# Side-chain swaps in a minibinder against an LTXXQ motif protein

The target was an LTXXQ motif family protein from Roseinatronobacter, possibly a single domain of it.

Target sequence: MKSRDRLQKMRALTQMIRDHDMARLQRLTAAQNLTREKLAQLPVRAQMNIDPALFSVQQAHLHWSAQQMMHLNLLLARQRAALIEQRAKTARSFGRADAVARLLDHKT

Starting binder sequence: DDDDDDELDRELLDFLRALIGDVRESAADEDEDEYIDDDDDSPEAAANFGSIARAASELLEDMVEDFDDDDDD

The predicted pose of the binder on its target:
């Protein structure tokens, strides 16, 4: 009676952890996709035929865009590393939840 | 038969201790992951792991009390 109650609580805990890990994996995937979208929208080339009076404005904009590109690429690399680690965490929490569910089925 | 139950209870205790450690480590990692989320990090996600860790710790304390021969003392 008490042992089965403890296993049921443990199953609930492992399922909550599994669900949390899956939700975080989905959030990290969405964040990575947003970063890729931001990178794809950055202007990367000087426009030809610009008025020479606007040259310094164009150069400032290109400098800003290059800085943003470097920042977003660094963020993307960190996001990819975090996704790899989160996949491993999610696999472990799935296995733990599965193991507890099997133990509970055996005891019942 | 009884030996199998005792060994299972010991393994569940060790499993739960490892689970609590992993949850606390992950919560700390997720708190440091602001540069992974755009501007949409959620303190509710960290609070959820905190509540899970507290519930797991309560279950662990309950199991340790049953393993202690001197509960009454």
């Amino acid at each position: 009676m008490k042992s089965r109650d403890r296993l049921q609580k443990m199953r609930a805990l492992t399922q909550m952890i599994r669900d949390h890990d899956m939700a975080r994996l989905q959030r990290l995937t969405a964040a990575q996709n947003l970063t890729r979208e931001k990178l794809a929208q950055l202007p990367v080339r000087a426009q030809m035929n610009i008025d020479p009076a606007l040259f310094s404005v164009q150069q400032a904009h290109l400098h800003w865009s290059a800085q943003q590109m470097m920042h977003l690429n660094l963020l993307l690399a960190r996001q990819r590393a975090a996704l790899i680690e989160q996949r491993a965490k999610t696999a472990r929490s799935f296995g733990r939840a599965d193991a507890v569910a099997r133990l509970l089925d055996h005891k019942t | 038969d009884d030996d199998d139950d005792d060994e299972l209870d010991r393994e569940l205790l060790d499993f739960l201790r490892a689970l609590i450690g992993d949850v606390r480590e992950s919560a700390a990692d997720e708190d440091e992951d602001e540069y992974i989320d755009d501007d949409d990090d959620s303190p509710e996600a960290a609070a959820n792991f905190g509540s899970i860790a507290r519930a797991a710790s309560e279950l662990l304390e309950d199991m340790v009390e049953d393993f202690d021969d001197d509960d009454d003392d």

All structures and binding effects described here came from computation rather than measurement.

## Trial 1: F49L and D62E

The starting binder served as the first reference, the design to beat. Both swaps fell in its second helix, where F49 lay against target I17 and H20, and D62 formed a salt bridge and a backbone hydrogen bond with target R6.

The pair was predicted to be advantageous and became the reference. L49 kept only the H20 contact, the longer E62 paired with target K9 instead, and binder D22 gained a salt bridge to target R92. Better charge pairing may have helped, but neither swap was tested alone.

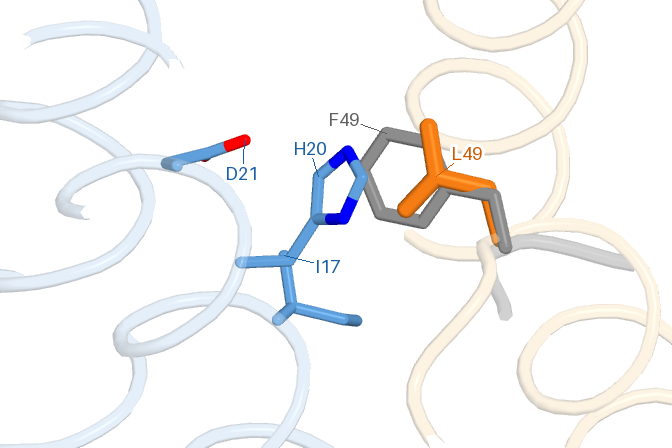
Binder swap F49L near target I17, H20 and D21, with the old side chain gray, the new one orange and target residues blue. In every panel, a dashed line is a polar contact in that particular model; the description keeps to bonds found in a majority of the models.

## Trial 2: E30P and D66N

E30, in the binder's first helix, hydrogen-bonded to target H20 and formed a salt bridge with R24, despite lying near the like-charged D21. Binder D66, in the second helix, paired with target R6.

The prediction was severely damaging, and no reliable bound arrangement emerged. Both swaps removed a negative charge facing an arginine, and proline, lacking a backbone amide hydrogen, may also have disturbed the helix.

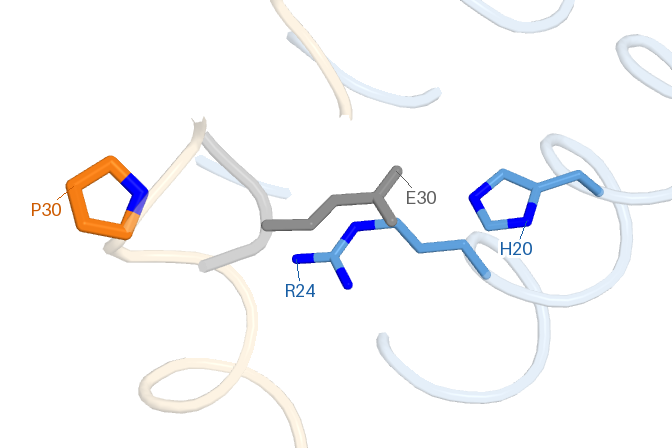
E30P overlaid on the reference's pose, with target H20 and R24.

## Trial 3: L12M and A46F

Binder L12, in the first helix, rested against target L7 and M10. A46, in the second, had no lasting contact with the target.

These swaps were predicted to be tolerated, with no clear gain, so the reference stayed. M12 kept both hydrophobic partners and reached target R6, while F46 found no partner. Binder D9 and D22 lost their salt bridges to target R6 and R92. Methionine probably served as a flexible stand-in for leucine.

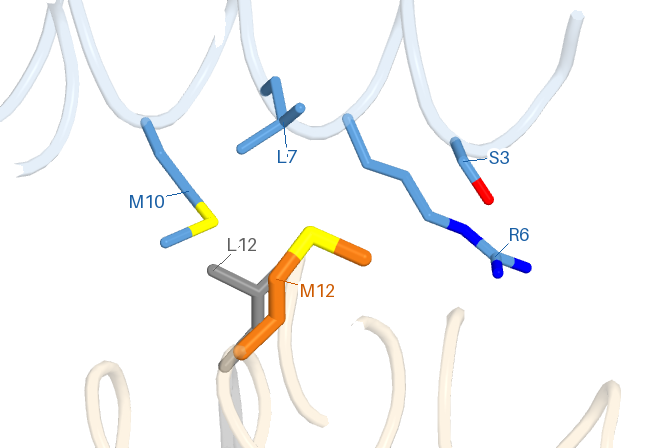
L12M with target S3, R6, L7 and M10.

## Trial 4: E30S and E62W

Serine replaced binder E30, the partner of target H20 and R24, and tryptophan replaced E62, the partner of target K9.

This combination was predicted to be highly damaging, leaving the binder's placement uncertain. Serine is short and uncharged, so it probably could not take over glutamate's role, although the tryptophan's share remained unresolved.

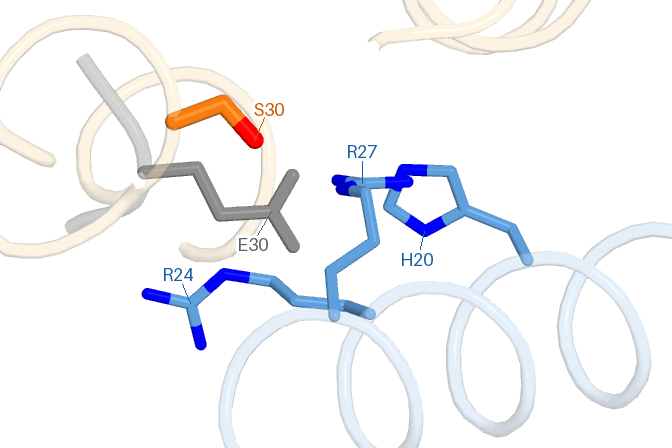
E30S with target H20, R24 and R27.

## Trial 5: F15A

The ring of F15, on the binder's first helix, sat among target M10, T14, R96 and V100.

Trimming it to alanine was predicted to be damaging. A15 only grazed M10, and binder E30 lost its hydrogen bond to target H20. Binder L8 and L19 picked up contacts, but these apparently could not replace a large ring filling a mostly nonpolar hollow.

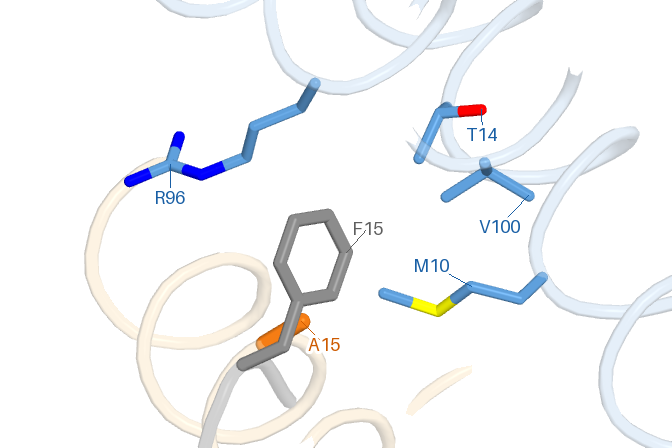
F15A with target M10, T14, R96 and V100.

## Trial 6: E30I

Here binder E30 alone was changed, isolating its interactions with target H20 and R24.

Isoleucine was damaging in the prediction. It merely brushed H20, with neither hydrogen bond nor salt bridge. The glutamate's polar interactions thus seemed to outweigh any repulsion from target D21.

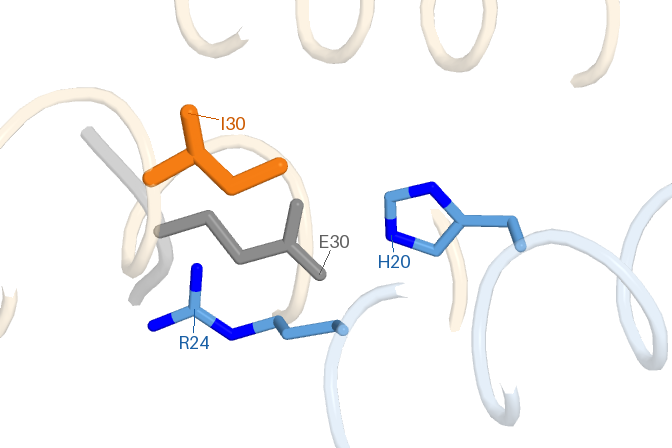
E30I with target H20 and R24.

## Trial 7: L8W and E62Q

Binder L8, early in the first helix, lightly touched target L7, L103 and K107. Binder E62 held its salt bridge to target K9.

The swaps were predicted to be tolerated but brought no advance. W8 leaned on L103, Q62 kept faint contact with K9, and binder D5 lost its salt bridge to target K107. Either these interactions mattered little, or gains and losses cancelled.

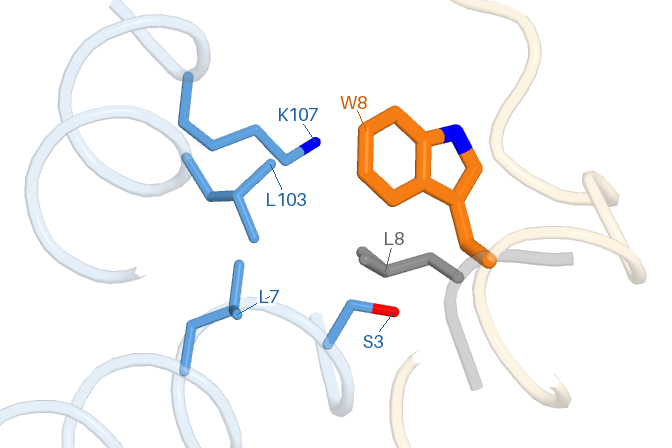
L8W with target S3, L7, L103 and K107.

## Trial 8: E30I and I36G

Isoleucine again replaced binder E30 opposite target H20 and R24. Further along the first helix, glycine replaced I36, which lay against target L28.

Together they were predicted to be damaging. I30 scarcely reached its former partners, and G36 only skimmed target L75. Since E30I was already harmful alone, the cost of losing the I36 side chain remained unclear.

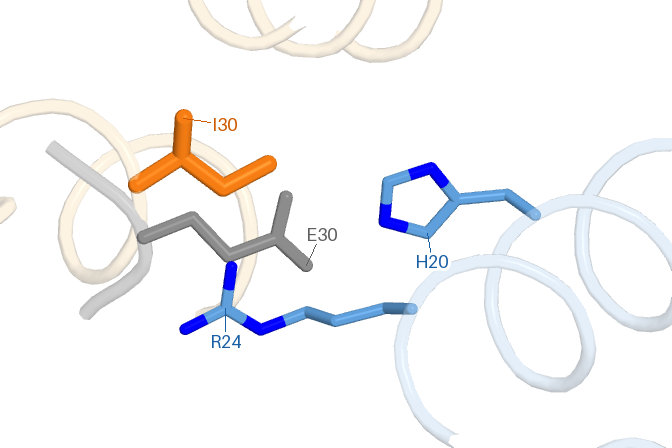
E30I with target H20 and R24.

## Trial 9: E30T and M63V

Threonine replaced binder E30, which engaged target H20 and R24. Valine replaced M63, which lay along target R6 from the second helix.

A strongly damaging effect was predicted, without a dependable model of the complex. Loss of the carboxylate was again a likely cause. Both new residues also branch close to the backbone, which tends to disfavor helices.

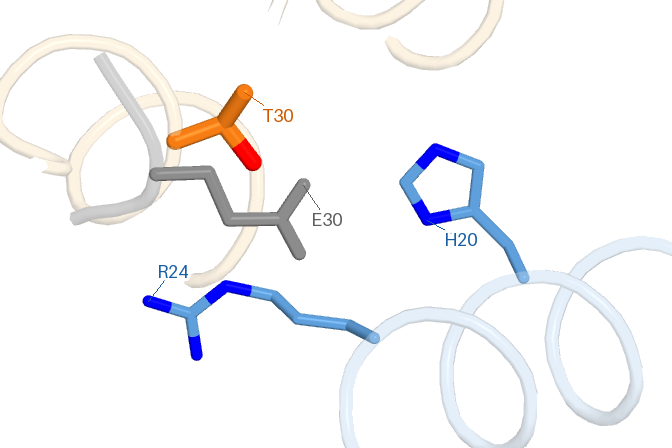
E30T with target H20 and R24.

## Trial 10: L8E and D66Q

Binder L8 had only glancing contacts with target L7, L103 and K107, whereas D66 formed a salt bridge with target R6.

Predicted binding was essentially unchanged, making this a tolerated pair that was not kept. E8 had no persistent partner, and Q66 hydrogen-bonded to R6. A neutral amide apparently sufficed there, which suggested that proline was the larger problem in trial 2.

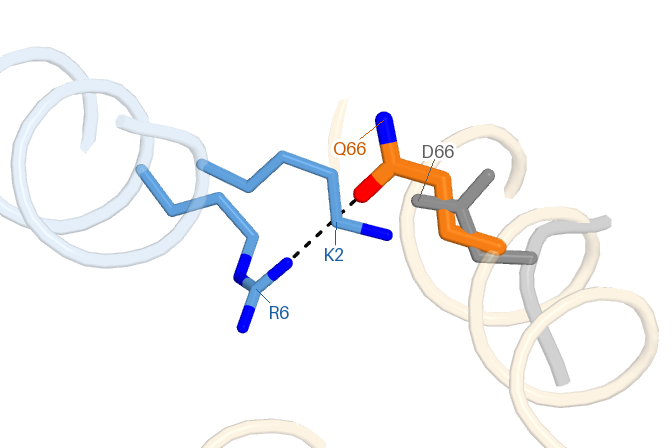
D66Q with target K2 and R6.

## Trial 11: L12V and F15A

Both swaps shrank binder side chains facing target M10. L12 also touched target L7, and F15 touched T14, R96 and V100.

The result was predicted to be very damaging, and the binder had no trustworthy position. This exceeded the effect of F15A alone, suggesting that valine further depleted an already weakened hydrophobic patch.

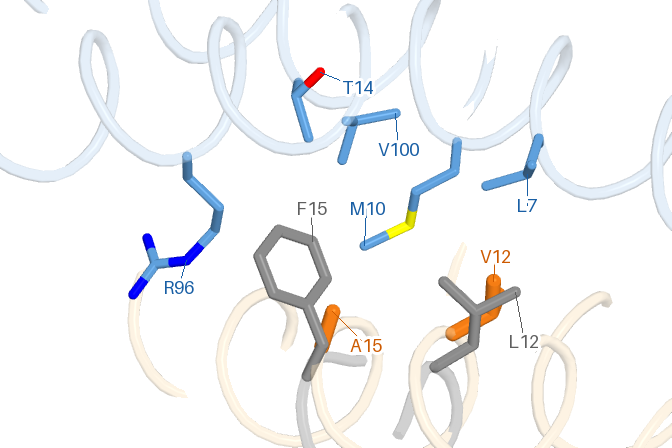
F15A and L12V with target L7, M10, T14, R96 and V100.

## Trial 12: D5E and D14P

D5, in the binder's opening loop, paired with target K107. D14, in its first helix, had no regular target partner.

The prediction marked these swaps as damaging. E5 lay against target S3 instead of K107, and P14 stayed off the interface. Because the K107 bridge had vanished harmlessly in trial 7, proline distorting the helix beside binder F15 was the likelier explanation.

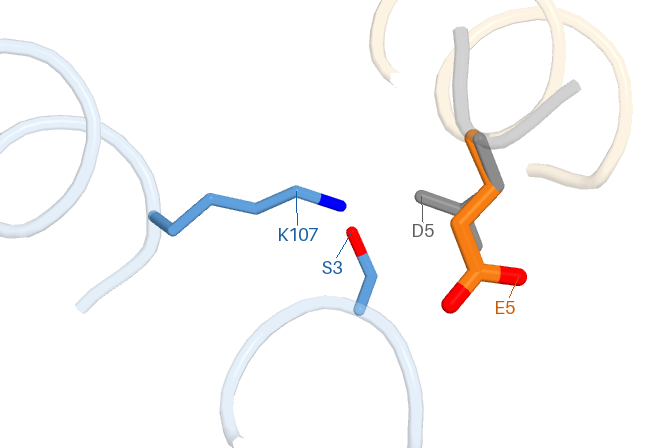
D5E with target S3 and K107.

## Trial 13: F15Q and D33A

Binder F15 occupied the hollow lined by target M10, T14, R96 and V100. Binder D33, on the same helix, formed a salt bridge with target R24.

The pair was predicted to be severely damaging. Q15 hydrogen-bonded to R96 but lost the ring's nonpolar contacts, A33 hardly reached R24, and binder E62 parted from target K9. A hydrogen bond was probably poor compensation for hydrophobic burial, though D33A may have contributed.

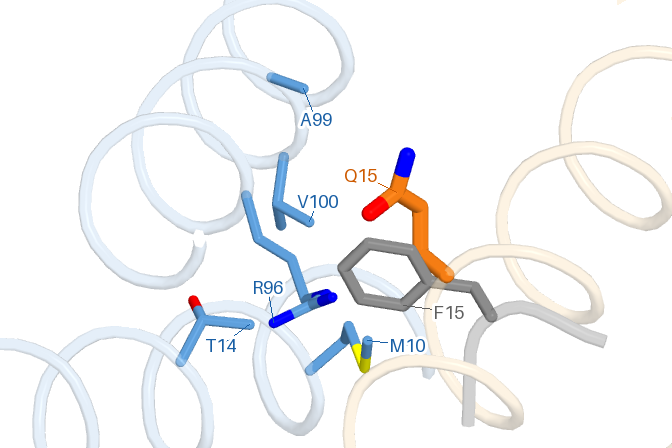
F15Q with target M10, T14, R96, A99 and V100.

## Trial 14: S26Q and E62W

S26, in the binder's first helix, made slight contact with target K89, and binder E62 paired with target K9.

Both swaps together were predicted to be tolerated, leaving the reference in place. Q26 hydrogen-bonded to target D21 and lay along K89, while W62 met target M1. The K9 bridge again looked dispensable, pointing to E30S as the main problem in trial 4.

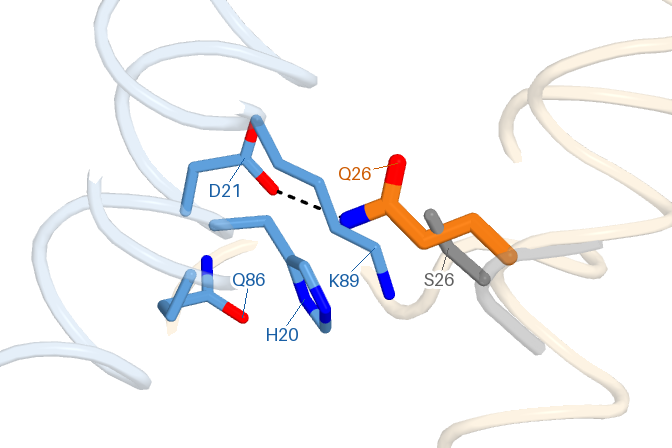
S26Q with target H20, D21, Q86 and K89.

## Trial 15: D37V and L59F

D37, at the end of the binder's first helix, had no stable target contact. L59, in the second helix, touched target K9.

This pair was predicted to be advantageous and became the reference. V37 settled against target R27 and L28, and F59 spread across R6, K9, M10 and L13. Binder I36 also gained contacts with target L75 and R78 and a backbone hydrogen bond with Q79, although binder D22 and D33 lost their bridges to target R92 and R24. Broader nonpolar contact probably explained the gain, which could not be divided between the swaps.

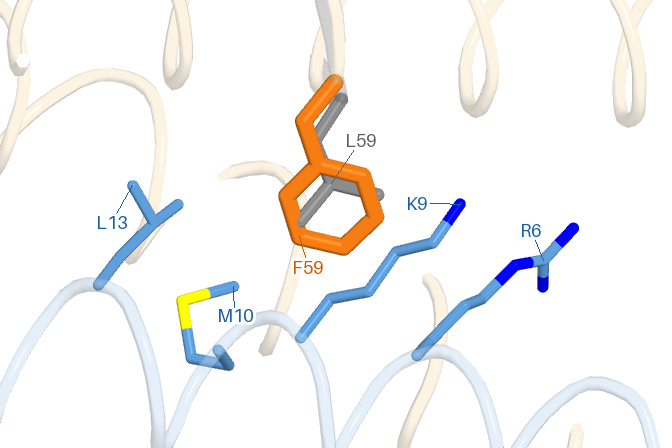
L59F with target R6, K9, M10 and L13.

## Trial 16: A55Y

A55, in the binder's second helix, only just reached target L13.

Tyrosine was predicted to be advantageous and was carried into the reference. Its ring covered target L13 and M16. Binder F59 gave up its L13 contact, but binder L19 gained one, and I52 reached target H20. The larger side chain likely buried hydrophobic surface that alanine had left open.

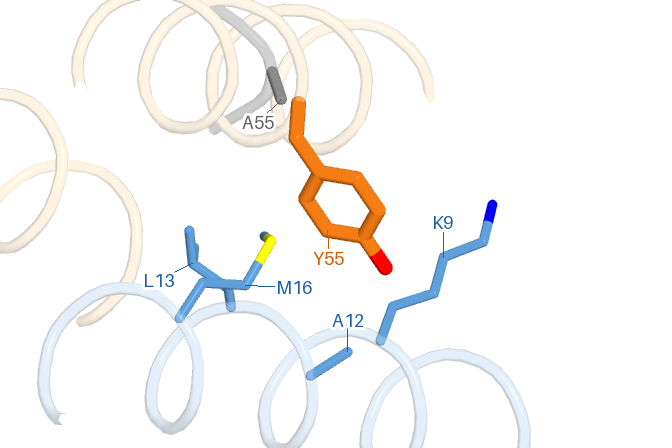
A55Y with target K9, A12, L13 and M16.

## Trial 17: L8F

In this reference, binder L8 lay loosely beside target S3 and K107.

Phenylalanine was tolerated in the prediction, with no net benefit, and was not adopted. It met target L7, while binder Y35 lost a hydrogen bond to target R78. Position 8 appeared too peripheral for a ring to matter much.

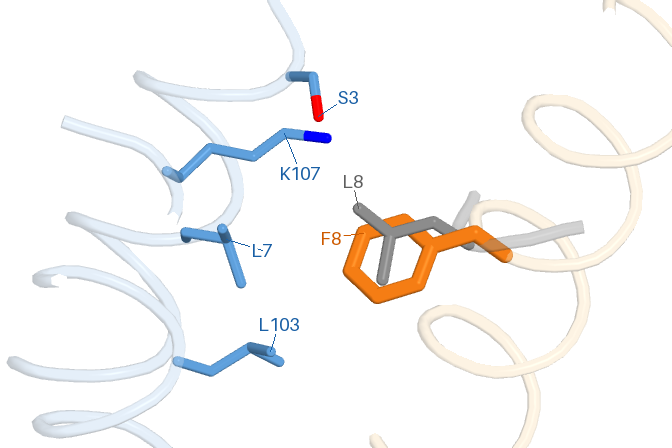
L8F with target S3, L7, L103 and K107.

## Trial 18: L8F and D31E

Binder L8, loosely touching target S3 and K107, again became phenylalanine. D31, a first-helix residue without a consistent target partner, became glutamate.

The prediction was again neutral: the swaps were tolerated but not kept. F8 contacted target L7, and E31 remained unengaged, as might be expected for a conservative change off the interface.

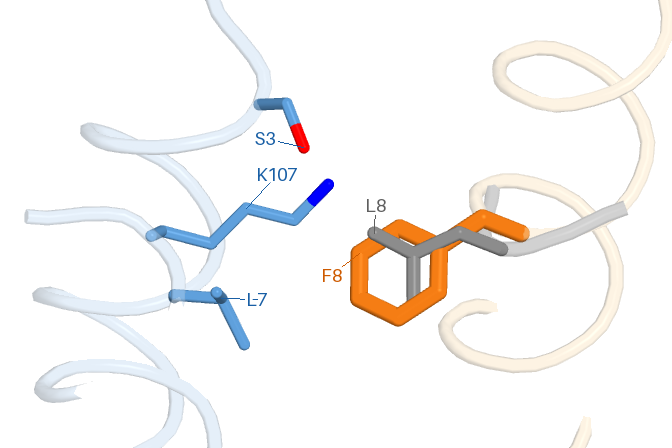
L8F with target S3, L7 and K107.

## Trial 19: V37E and L49K

Binder V37 rested against target R27 and L28, and binder L49 against target H20.

Making both charged was predicted to be heavily damaging, and no convincing complex formed in the model. Position 37 had earlier carried aspartate without that result, so lysine crowding the H20 region may have mattered more, though neither swap was isolated.

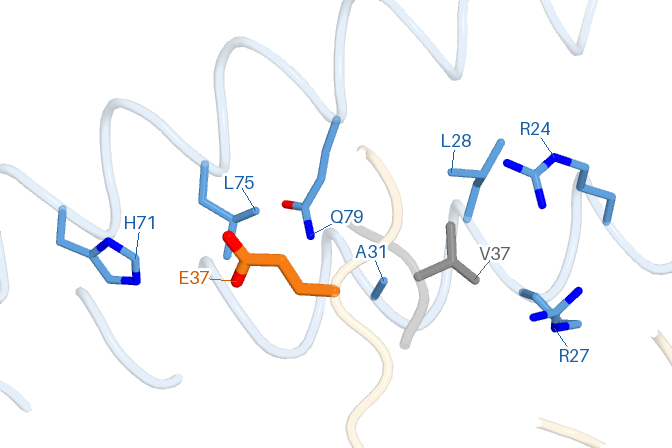
V37E overlaid on the reference's pose, with target R24, R27, L28, L75 and Q79.

## What the predictions favored

The best design came from trial 16. It carried D37V, F49L, A55Y, L59F and D62E, and was predicted to be far better than the starting binder, with a confidently modelled interface.

Final binder sequence: DDDDDDELDRELLDFLRALIGDVRESAADEDEDEYIVDDDDSPEAAANLGSIARYASEFLEEMVEDFDDDDDD

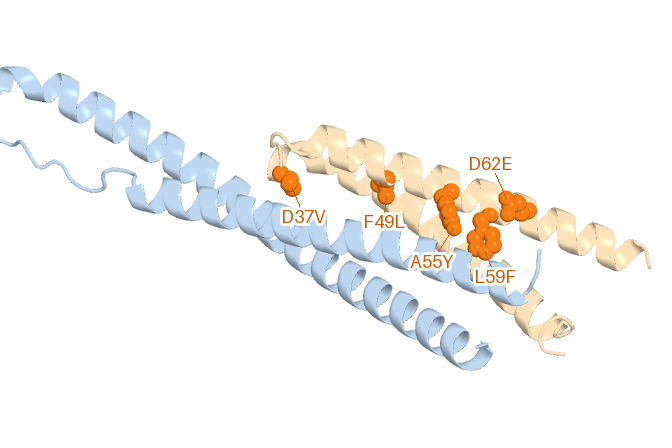
The final complex, with the target pale blue, the binder pale orange and side chains differing from the start as orange spheres.

The predictions favored broad hydrophobic coverage of target L7, M10, L13, M16 and I17. On the binder, this meant phenylalanine at 15, a leucine-sized or methionine side chain at 12, and tyrosine at 55. The best design also used F59 over target M10, L49 against H20, and I36 and V37 around L28, although their separate contributions were not established.

Among polar positions, binder E30 stood out: every variant that removed this glutamate, facing target H20 and R24, was predicted to be damaging. Other binder acids met target R6, K9, R27, K89 and R96, but positions 62 and 66 accepted neutral residues in the pairs tested, and position 8 accepted varied chemistry. The predictions argued against shrinking the side chains at 12 and 15, making 15 polar, replacing E30, putting proline in the first helix, and charging 37 and 49 together.